Side-chain changes in a nanobody against an Achromobacter DUF2917 protein

The starting design was a 116-residue nanobody (VHH), modelled against the side of a DUF2917 domain-containing protein from Achromobacter, where it touched both strands and loops. Every structure here, and every effect on binding, was predicted by computation and not measured. Residues are numbered sequentially along each chain, not by an antibody scheme.

Target sequence: MSFRLADGSTMLLKHALGVRIVCHAGTLWLSEYQRFDDSVLQAGDSITVGSDRDVVLSGLPDAQVALISQ

Starting nanobody: EVQLVESGGGQVETGGSLRLSCQASGSVSSIEPTAWFRQRPGKEREFVATISRSGRSITYGSSVKGRFTISRDNAKSTVYLQMNSLKPEDTAVYYCYAALIEGESWGQGTQVTVSS

This is the structural model for those sequences.
């Protein structure tokens, strides 16, 4: 699934353990619920969700994103 | 519900400084990259600066880099924008933003006016 998050638009991922999140363009900000650490993905970066915590994605200033489930 | 309240706007001469504050109140989520946007007269809202929840990652818009500094004090649920070397083109309504689990949240804005 591929989509754009623009101007601080957000997406909530629930039960996403094992989902691979890919940033194809822009800057993607990733925060896990009730975790202090956060991740920032640039174009070409990816991360696989390692916990079952809720995840908030934000495009700031924007991001082109893909989600790959297994 | 979380409310964001901006303060610190006002009128200042070219070359001056202002410090904006954005205080979050209500059921404050720890899932928040926080940002400042602005809307200049006759223009669409544009990105100014972003700071990660931990404060370790910061990004600025090209027109403000080197002049503005974003910071946060998580104990006070507050985000700051220090604006130095202000120019007339910085005149805008400045909005605080947070990425919450419920979706994005915006303050009502604070006016900054820079006179020549």
């Amino acid at each position: 699934m591929s989509f754009r998050l623009a101007d601080g638009s957000t997406m909530l991922l629930k039960h996403a353990l094992g989902v691979r999140i890919v940033c194809h363009a822009g800057t993607l900000w990733l925060s896990e619920y009730q975790r202090f650490d956060d991740s920032v993905l640039q174009a070409g970066d990816s991360i696989t969700v390692g916990s079952d915590r809720d995840v908030v994605l934000s495009g700031l200033p924007d991001a082109q994103v893909a989600l790959i489930s297994q | 519900e979380v409310q964001l309240v901006e303060s610190g706007g006002g009128q200042v001469e070219t070359g001056g400084s202002l410090r904006l504050s954005c205080q979050a109140s209500g059921s404050v989520s720890s899932i928040e990259p926080t940002a400042w946007f602005r809307q200049r007269p006759g223009k669409e809202r544009e990105f100014v600066a972003t700071i990660s929840r931990s404060g370790r990652s910061i990004t600025y818009g090209s027109s403000v880099k080197g002049r503005f500094t974003i910071s946060r004090d998580n104990a006070k649920s507050t985000v700051y924008l220090q604006m130095n070397s202000l120019k007339p083109e910085d005149t805008a309504v400045y909005y605080c933003y947070a990425a919450l689990i419920e979706g994005e949240s915006w303050g009502q804005g604070t006016q900054v006016t820079v006179s020549s």

The nanobody's P33 in CDR1 and T50, S52 and S57 in CDR2 gathered around target W29. Also in CDR2, R53, S54 and R56 met the target loop from R35 to D38, with R56 forming a salt bridge to D37. Framework residues F37 and F47 lay against target D7, L60 and P61. In CDR3, Y97 touched target G8 and L60, I101 rested on target L12, Y33, D54 and V56, and E104 hydrogen-bonded to target T10. Each step altered the working design, meaning the best one so far.

1. E104R, in CDR3, ranked about level with the starting design. The glutamate had hydrogen-bonded to target T10, whereas the arginine bonded to the backbone of target D7 and lay against D7 and G8. The pose shifted, and binder T50 moved from target W29 to T27. One set of contacts seems to have been traded for another of similar worth, and E104 stayed.

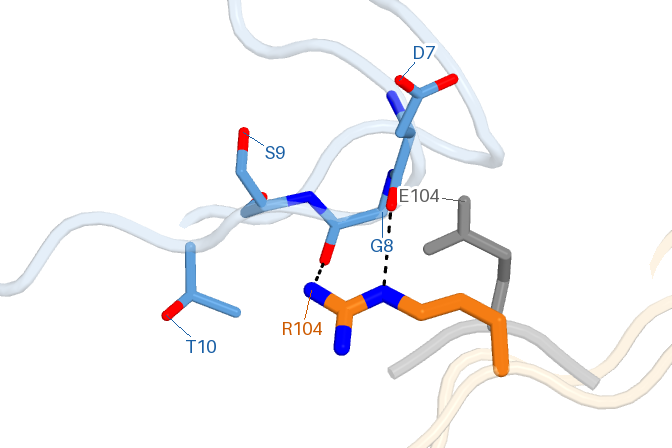
E104R near target D7, G8, S9 and T10, with the old binder laid onto the new pose; in close-ups the old side chain is gray, the new one orange and the target's residues blue. Only one of the repeated predictions is pictured each time, with dashes for its possible hydrogen bonds; some don't hold up in repeat predictions, and the text doesn't count them.

2. S54I, in CDR2, came out ahead in the prediction. The serine had touched target F36 and hydrogen-bonded to D38 through both side chain and backbone. The isoleucine lay against F36 and D37, and its backbone bonded to D37. Binder S52 and R53 also gained bonds to D37, although R56 lost its salt bridge. A nonpolar side chain probably made a better neighbor for the phenylalanine ring. The change was carried forward.

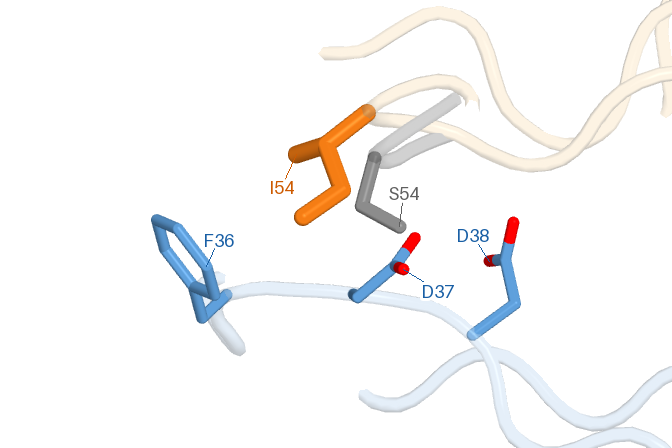
S54I beside target F36, D37 and D38.

3. E32S/I54V/I101L ranked higher than the working design. In CDR1, E32 had touched target S31 while holding its negative charge close to target D38. The serine removed that like-charge pairing and hydrogen-bonded to D38, and its backbone bonded to S31. Binder V54 kept the isoleucine's contacts, while L101 in CDR3 retained target V56 but let go of L12 and D54. Relief of repulsion is a plausible explanation, but the changes came together and none can be credited alone. All three were kept.

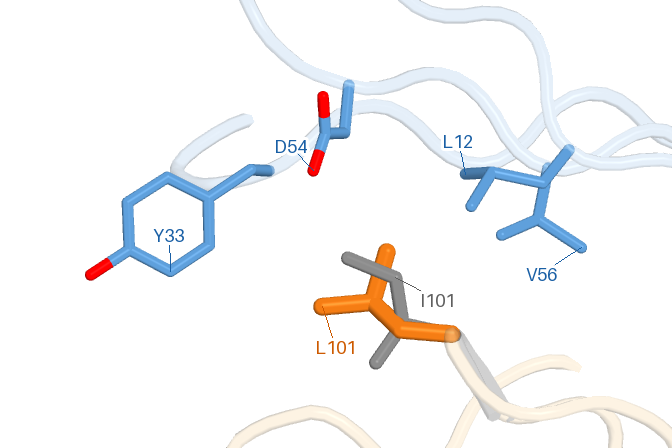
I101L with target L12, Y33, D54 and V56.

4. A99L, in CDR3, was expected to hurt binding. The alanine had only grazed target T10 and S58, and the leucine pressed against both and reached target V56. Elsewhere, however, binder S32 lost its bonds to target S31 and D38, and binder S52 left W29. The larger side chain may have won its local contacts at the expense of the other loops. A99 remained.

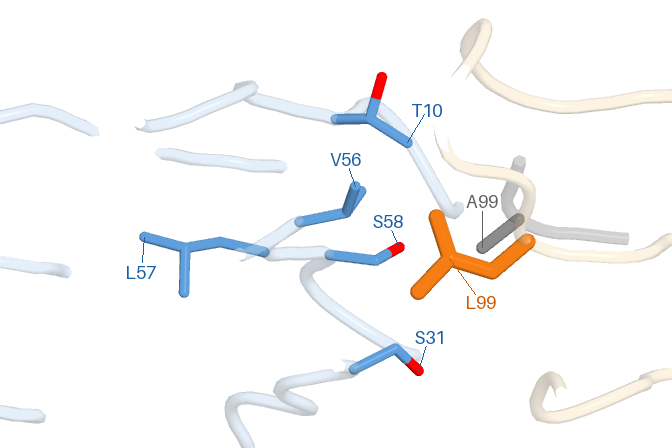
A99L among target T10, S31, V56, L57 and S58.

5. T59G, at the end of CDR2, was predicted to be advantageous. The threonine had brushed target W29, and the glycine made only faint contact with target V40 and Q42. The pose shifted: binder T50 settled against target T27 and V40, binder F37 moved from target D7 to P61, and binder S32 lost its hydrogen bonds. Glycine has no side chain and allows more backbone conformations, so it may have let the nanobody seat itself differently. This became the working design.

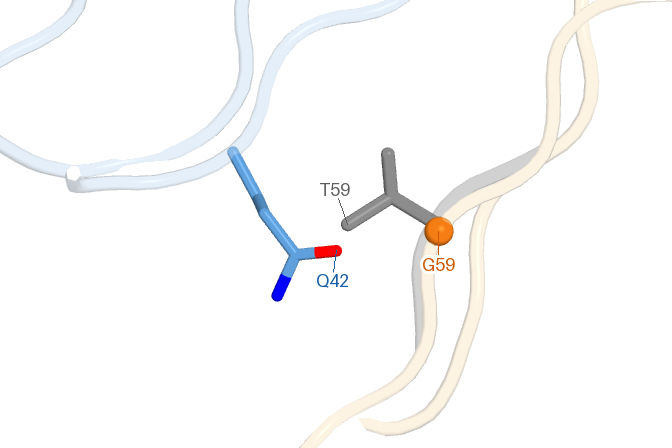
T59G near target Q42, with the old binder laid onto the new pose.

6. A99L, tried again on the new working design, was predicted to be tolerated, with no real gain. The alanine now lay at the edge of target L60, and the leucine reached target G8 and W29. The same substitution thus met different neighbors than in step 4, which probably explains its different result. Added contact did not improve the ranking, and the alanine was retained.

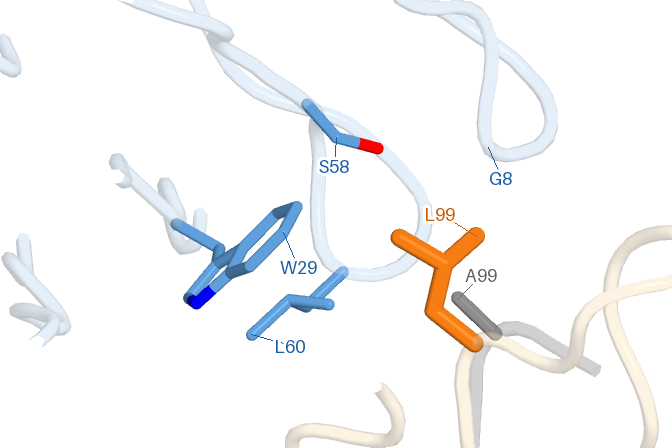
A99L with target G8, W29, S58 and L60.

7. T50H/S52Q/R56F, all in CDR2, ranked far lower. In the working design, T50 rested on target T27 and V40, S52 hydrogen-bonded to target D38, and R56 lay along F36 and D37 with its salt bridge to D37 restored. The variant could not be placed reliably on the target, so its contacts are unknown. Two small side chains had grown and a positive charge had gone, and any of these could have been responsible. The set was dropped.

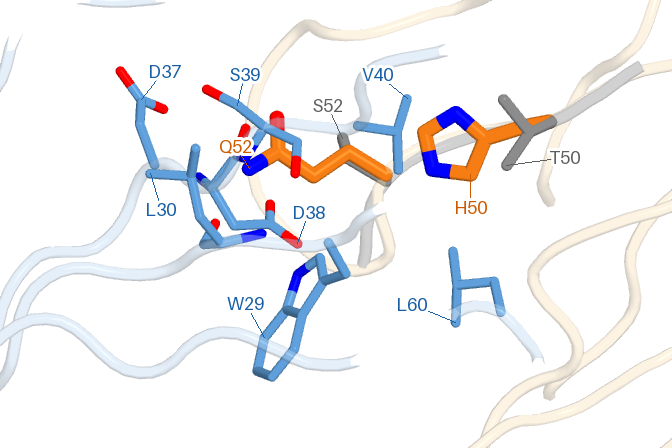
T50H and S52Q near target W29, L30, D37 to V40 and L60, with the variant laid onto the earlier design's pose.

8. R56V came out far behind in the prediction. The arginine had stretched along target F36 and D37 and paired with the D37 carboxylate. The valine offered only a backbone hydrogen bond to D37, and extra contact between binder V54 and that aspartate did not compensate. This single change suggests that the acidic loop favored a long, positively charged partner in this pose. R56 stayed.

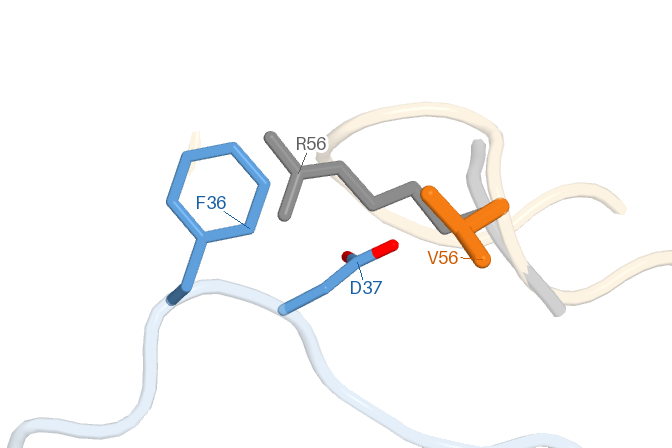
R56V next to target F36 and D37.

9. A99P ranked higher. Where the alanine had scarcely reached target L60, the proline sat firmly against it. Proline adds a compact nonpolar ring and restricts the backbone, so it may have both filled a small gap and steadied CDR3. Leucine had brought no benefit here in either pose, which suggests that shape mattered more than added bulk. P99 joined the working design.

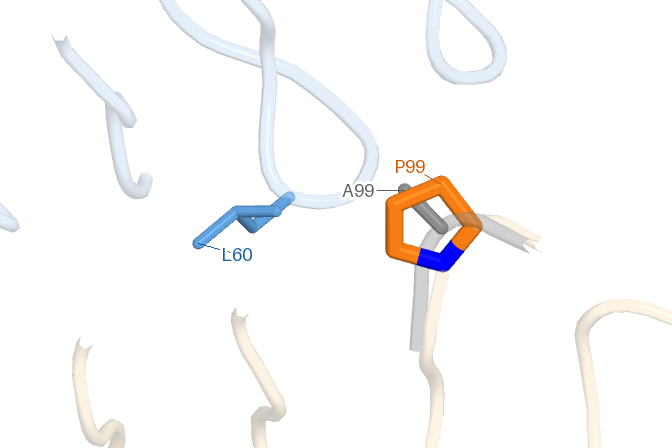
A99P beside target L60.

10. S57N, in CDR2, was predicted to be severely damaging. The serine had lain against target S39 and hydrogen-bonded to the backbone of V40, while the asparagine bonded to the backbone of D38 instead. Contacts also disappeared between binder P33 and target L60, binder T50 and target T27, and binder R53 and target D38. The longer side chain apparently could not reproduce the serine's close fit to the strand, and the disturbance spread. The serine was kept.

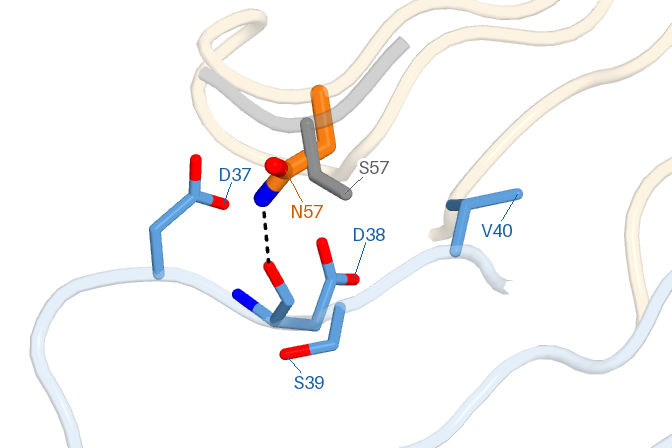
S57N along target D37, D38, S39 and V40.

11. R53V, also in CDR2, ranked lower. The arginine had hydrogen-bonded to the backbone of target F36, touched D38 and bonded to D38 through its own backbone. The valine preserved the D38 contacts and added target W29, but its side chain cannot donate a hydrogen bond. Losing the link to F36 probably cost more than the new nonpolar contact returned, and the change was not adopted.

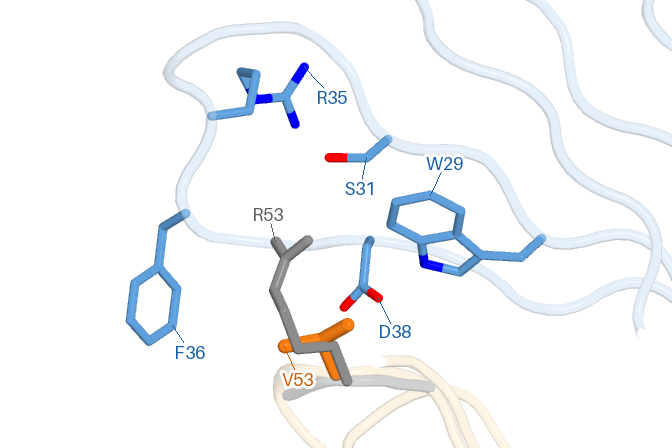
R53V with target W29, S31, R35, F36 and D38.

12. I51L came out far behind the working design in the prediction. This CDR2 residue only skimmed target V40, whether it was isoleucine or leucine, so the contacts do not explain the result. Position 51 usually points into a nanobody's core, and the different branching might have altered the support beneath the loop. I51 was retained.

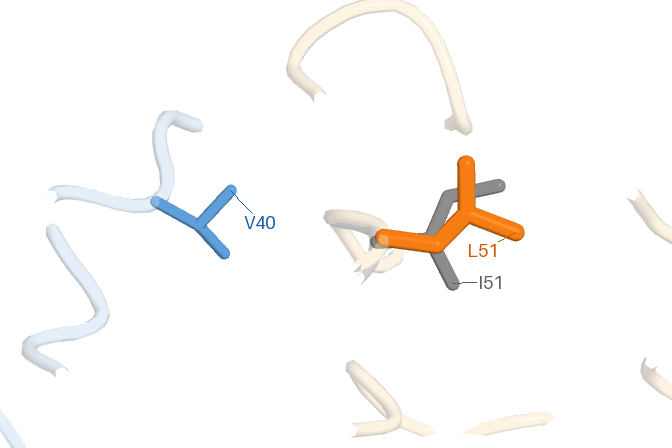
I51L near target V40.

13. A35V/T50L/R53H ranked far lower. Beforehand, A35 at the end of CDR1 had been in marginal contact with target L60, T50 had rested on target T27 and V40, and R53 had bonded to the backbone of target F36 and to D38. No trustworthy arrangement of the complex emerged for the variant. Crowding at positions 35 and 50 and the loss of the arginine are all possible causes, and they cannot be separated here. None of the changes was kept.

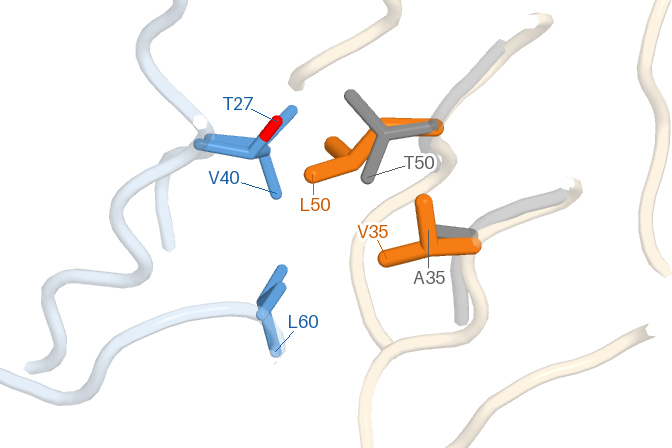
T50L and A35V near target T27, V40 and L60, with the variant laid onto the earlier design's pose.

14. S32E/V54S/L101I, which restored three starting residues, was expected to hurt. Binder positions 32 and 101 had no consistent target contact before or after. At position 54, the serine kept the valine's contact with target F36 and its backbone bond to D38, and added hydrogen bonds to D37 and D38. Binder R53 also gained contacts with target R35 and F36. The lower rank despite these additions agrees with step 2 in suggesting a preference for a nonpolar residue at 54, although the other two changes may have contributed. The working design was unchanged.

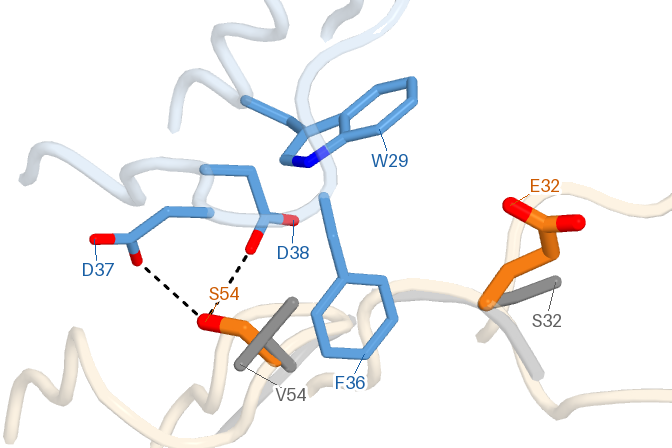
V54S and S32E with target W29, F36, D37 and D38.

15. A35L was predicted to be highly damaging. The alanine had only just reached target L60, yet with leucine in its place the nanobody had no dependable modelled position on the target. Together with step 13, where valine occupied this position, the result suggests that there was little room for a larger side chain. A light contact need not mean an empty pocket. A35 stayed.

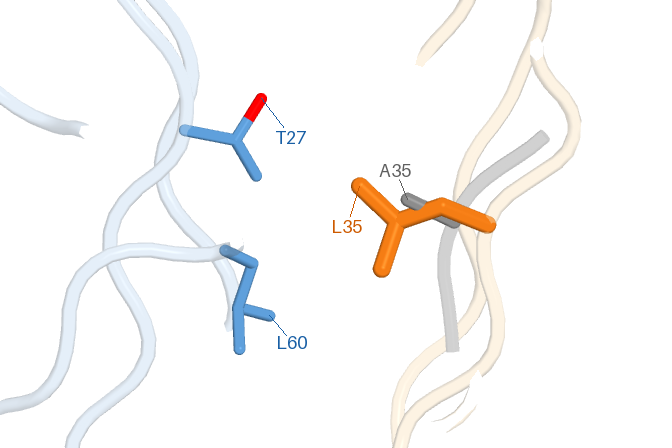
A35L near target T27 and L60.

16. S52H/R53Y/R56H came out far behind in the prediction. S52 had hydrogen-bonded to target D38 and touched S39, R53 had bonded to the backbone of target F36, and R56 had formed the salt bridge with target D37. With ring-bearing side chains at all three positions, the pose was too uncertain to interpret. Replacing either arginine alone had already lowered the rank, so their loss is a likely contributor, while the share of S52H is unknown. The variant was discarded.

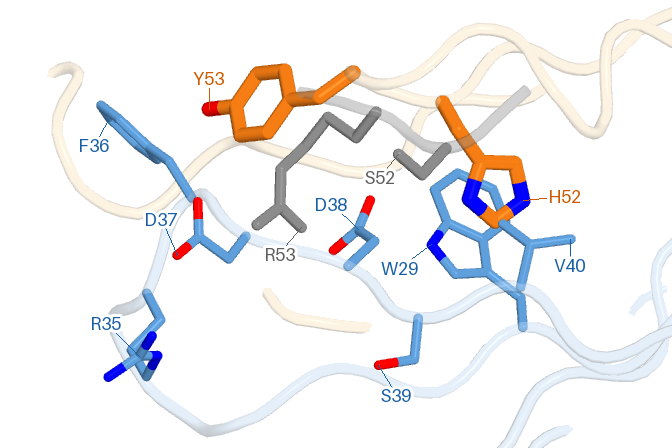
S52H and R53Y near target W29 and R35 to V40, with the variant laid onto the earlier design's pose.

17. I58T, in CDR2, left the ranking essentially unchanged. Both isoleucine and threonine made only glancing contact with target V40. They share a branch at the beta carbon, and the added polarity seemed to matter little at this peripheral position. The working design kept I58.

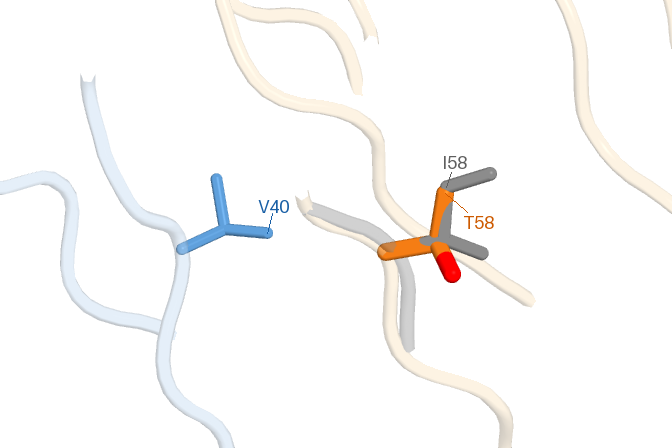
I58T near target V40.

The best design overall was the one reached in step 9, carrying E32S/S54V/T59G/A99P/I101L relative to the start. It ranked far higher than the starting design, and its interface was predicted with confidence.

Final nanobody: EVQLVESGGGQVETGGSLRLSCQASGSVSSISPTAWFRQRPGKEREFVATISRVGRSIGYGSSVKGRFTISRDNAKSTVYLQMNSLKPEDTAVYYCYAPLLEGESWGQGTQVTVSS

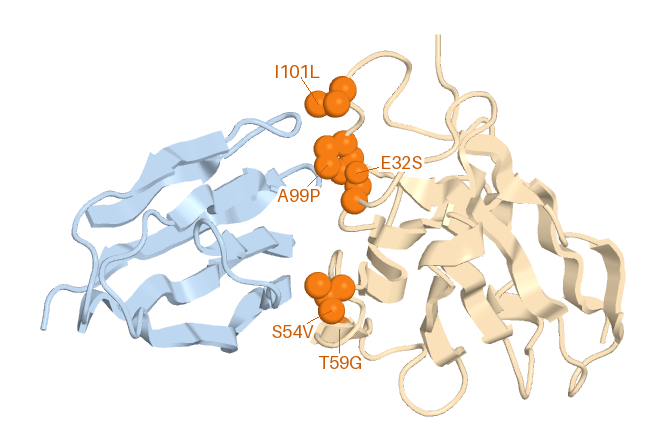
The whole final complex, with the target pale blue, the binder pale orange and the side chains that differ from the start shown as orange spheres.

The predictions favored a binder whose CDR2 fitted closely along the target from F36 to V40. That called for arginine at binder position 56 to pair with target D37, arginine at 53 to bond to the backbone of F36, and a branched nonpolar residue at 54 beside the F36 ring. Small hydroxyl-bearing residues completed the fit: S57 bonded to the backbone of target V40, S52 bonded to D38 and T50 rested on T27 and V40, although the last two were never changed alone. Glycine was favored at binder position 59, next to Y60, whose backbone bonded to target Q42.

The other main contact was nonpolar and centered on target W29, L60 and P61. It was covered by the binder's P33, F37, Y97, P99 and W106, with compact proline preferred to alanine at 99 and leucine offering no gain there. The predictions argued against enlarging binder A35 or S57, replacing either CDR2 arginine, or exchanging I51 for leucine, and more tentatively against an acidic residue close to target D38. Extra contacts or hydrogen bonds were not enough by themselves to raise a design's rank.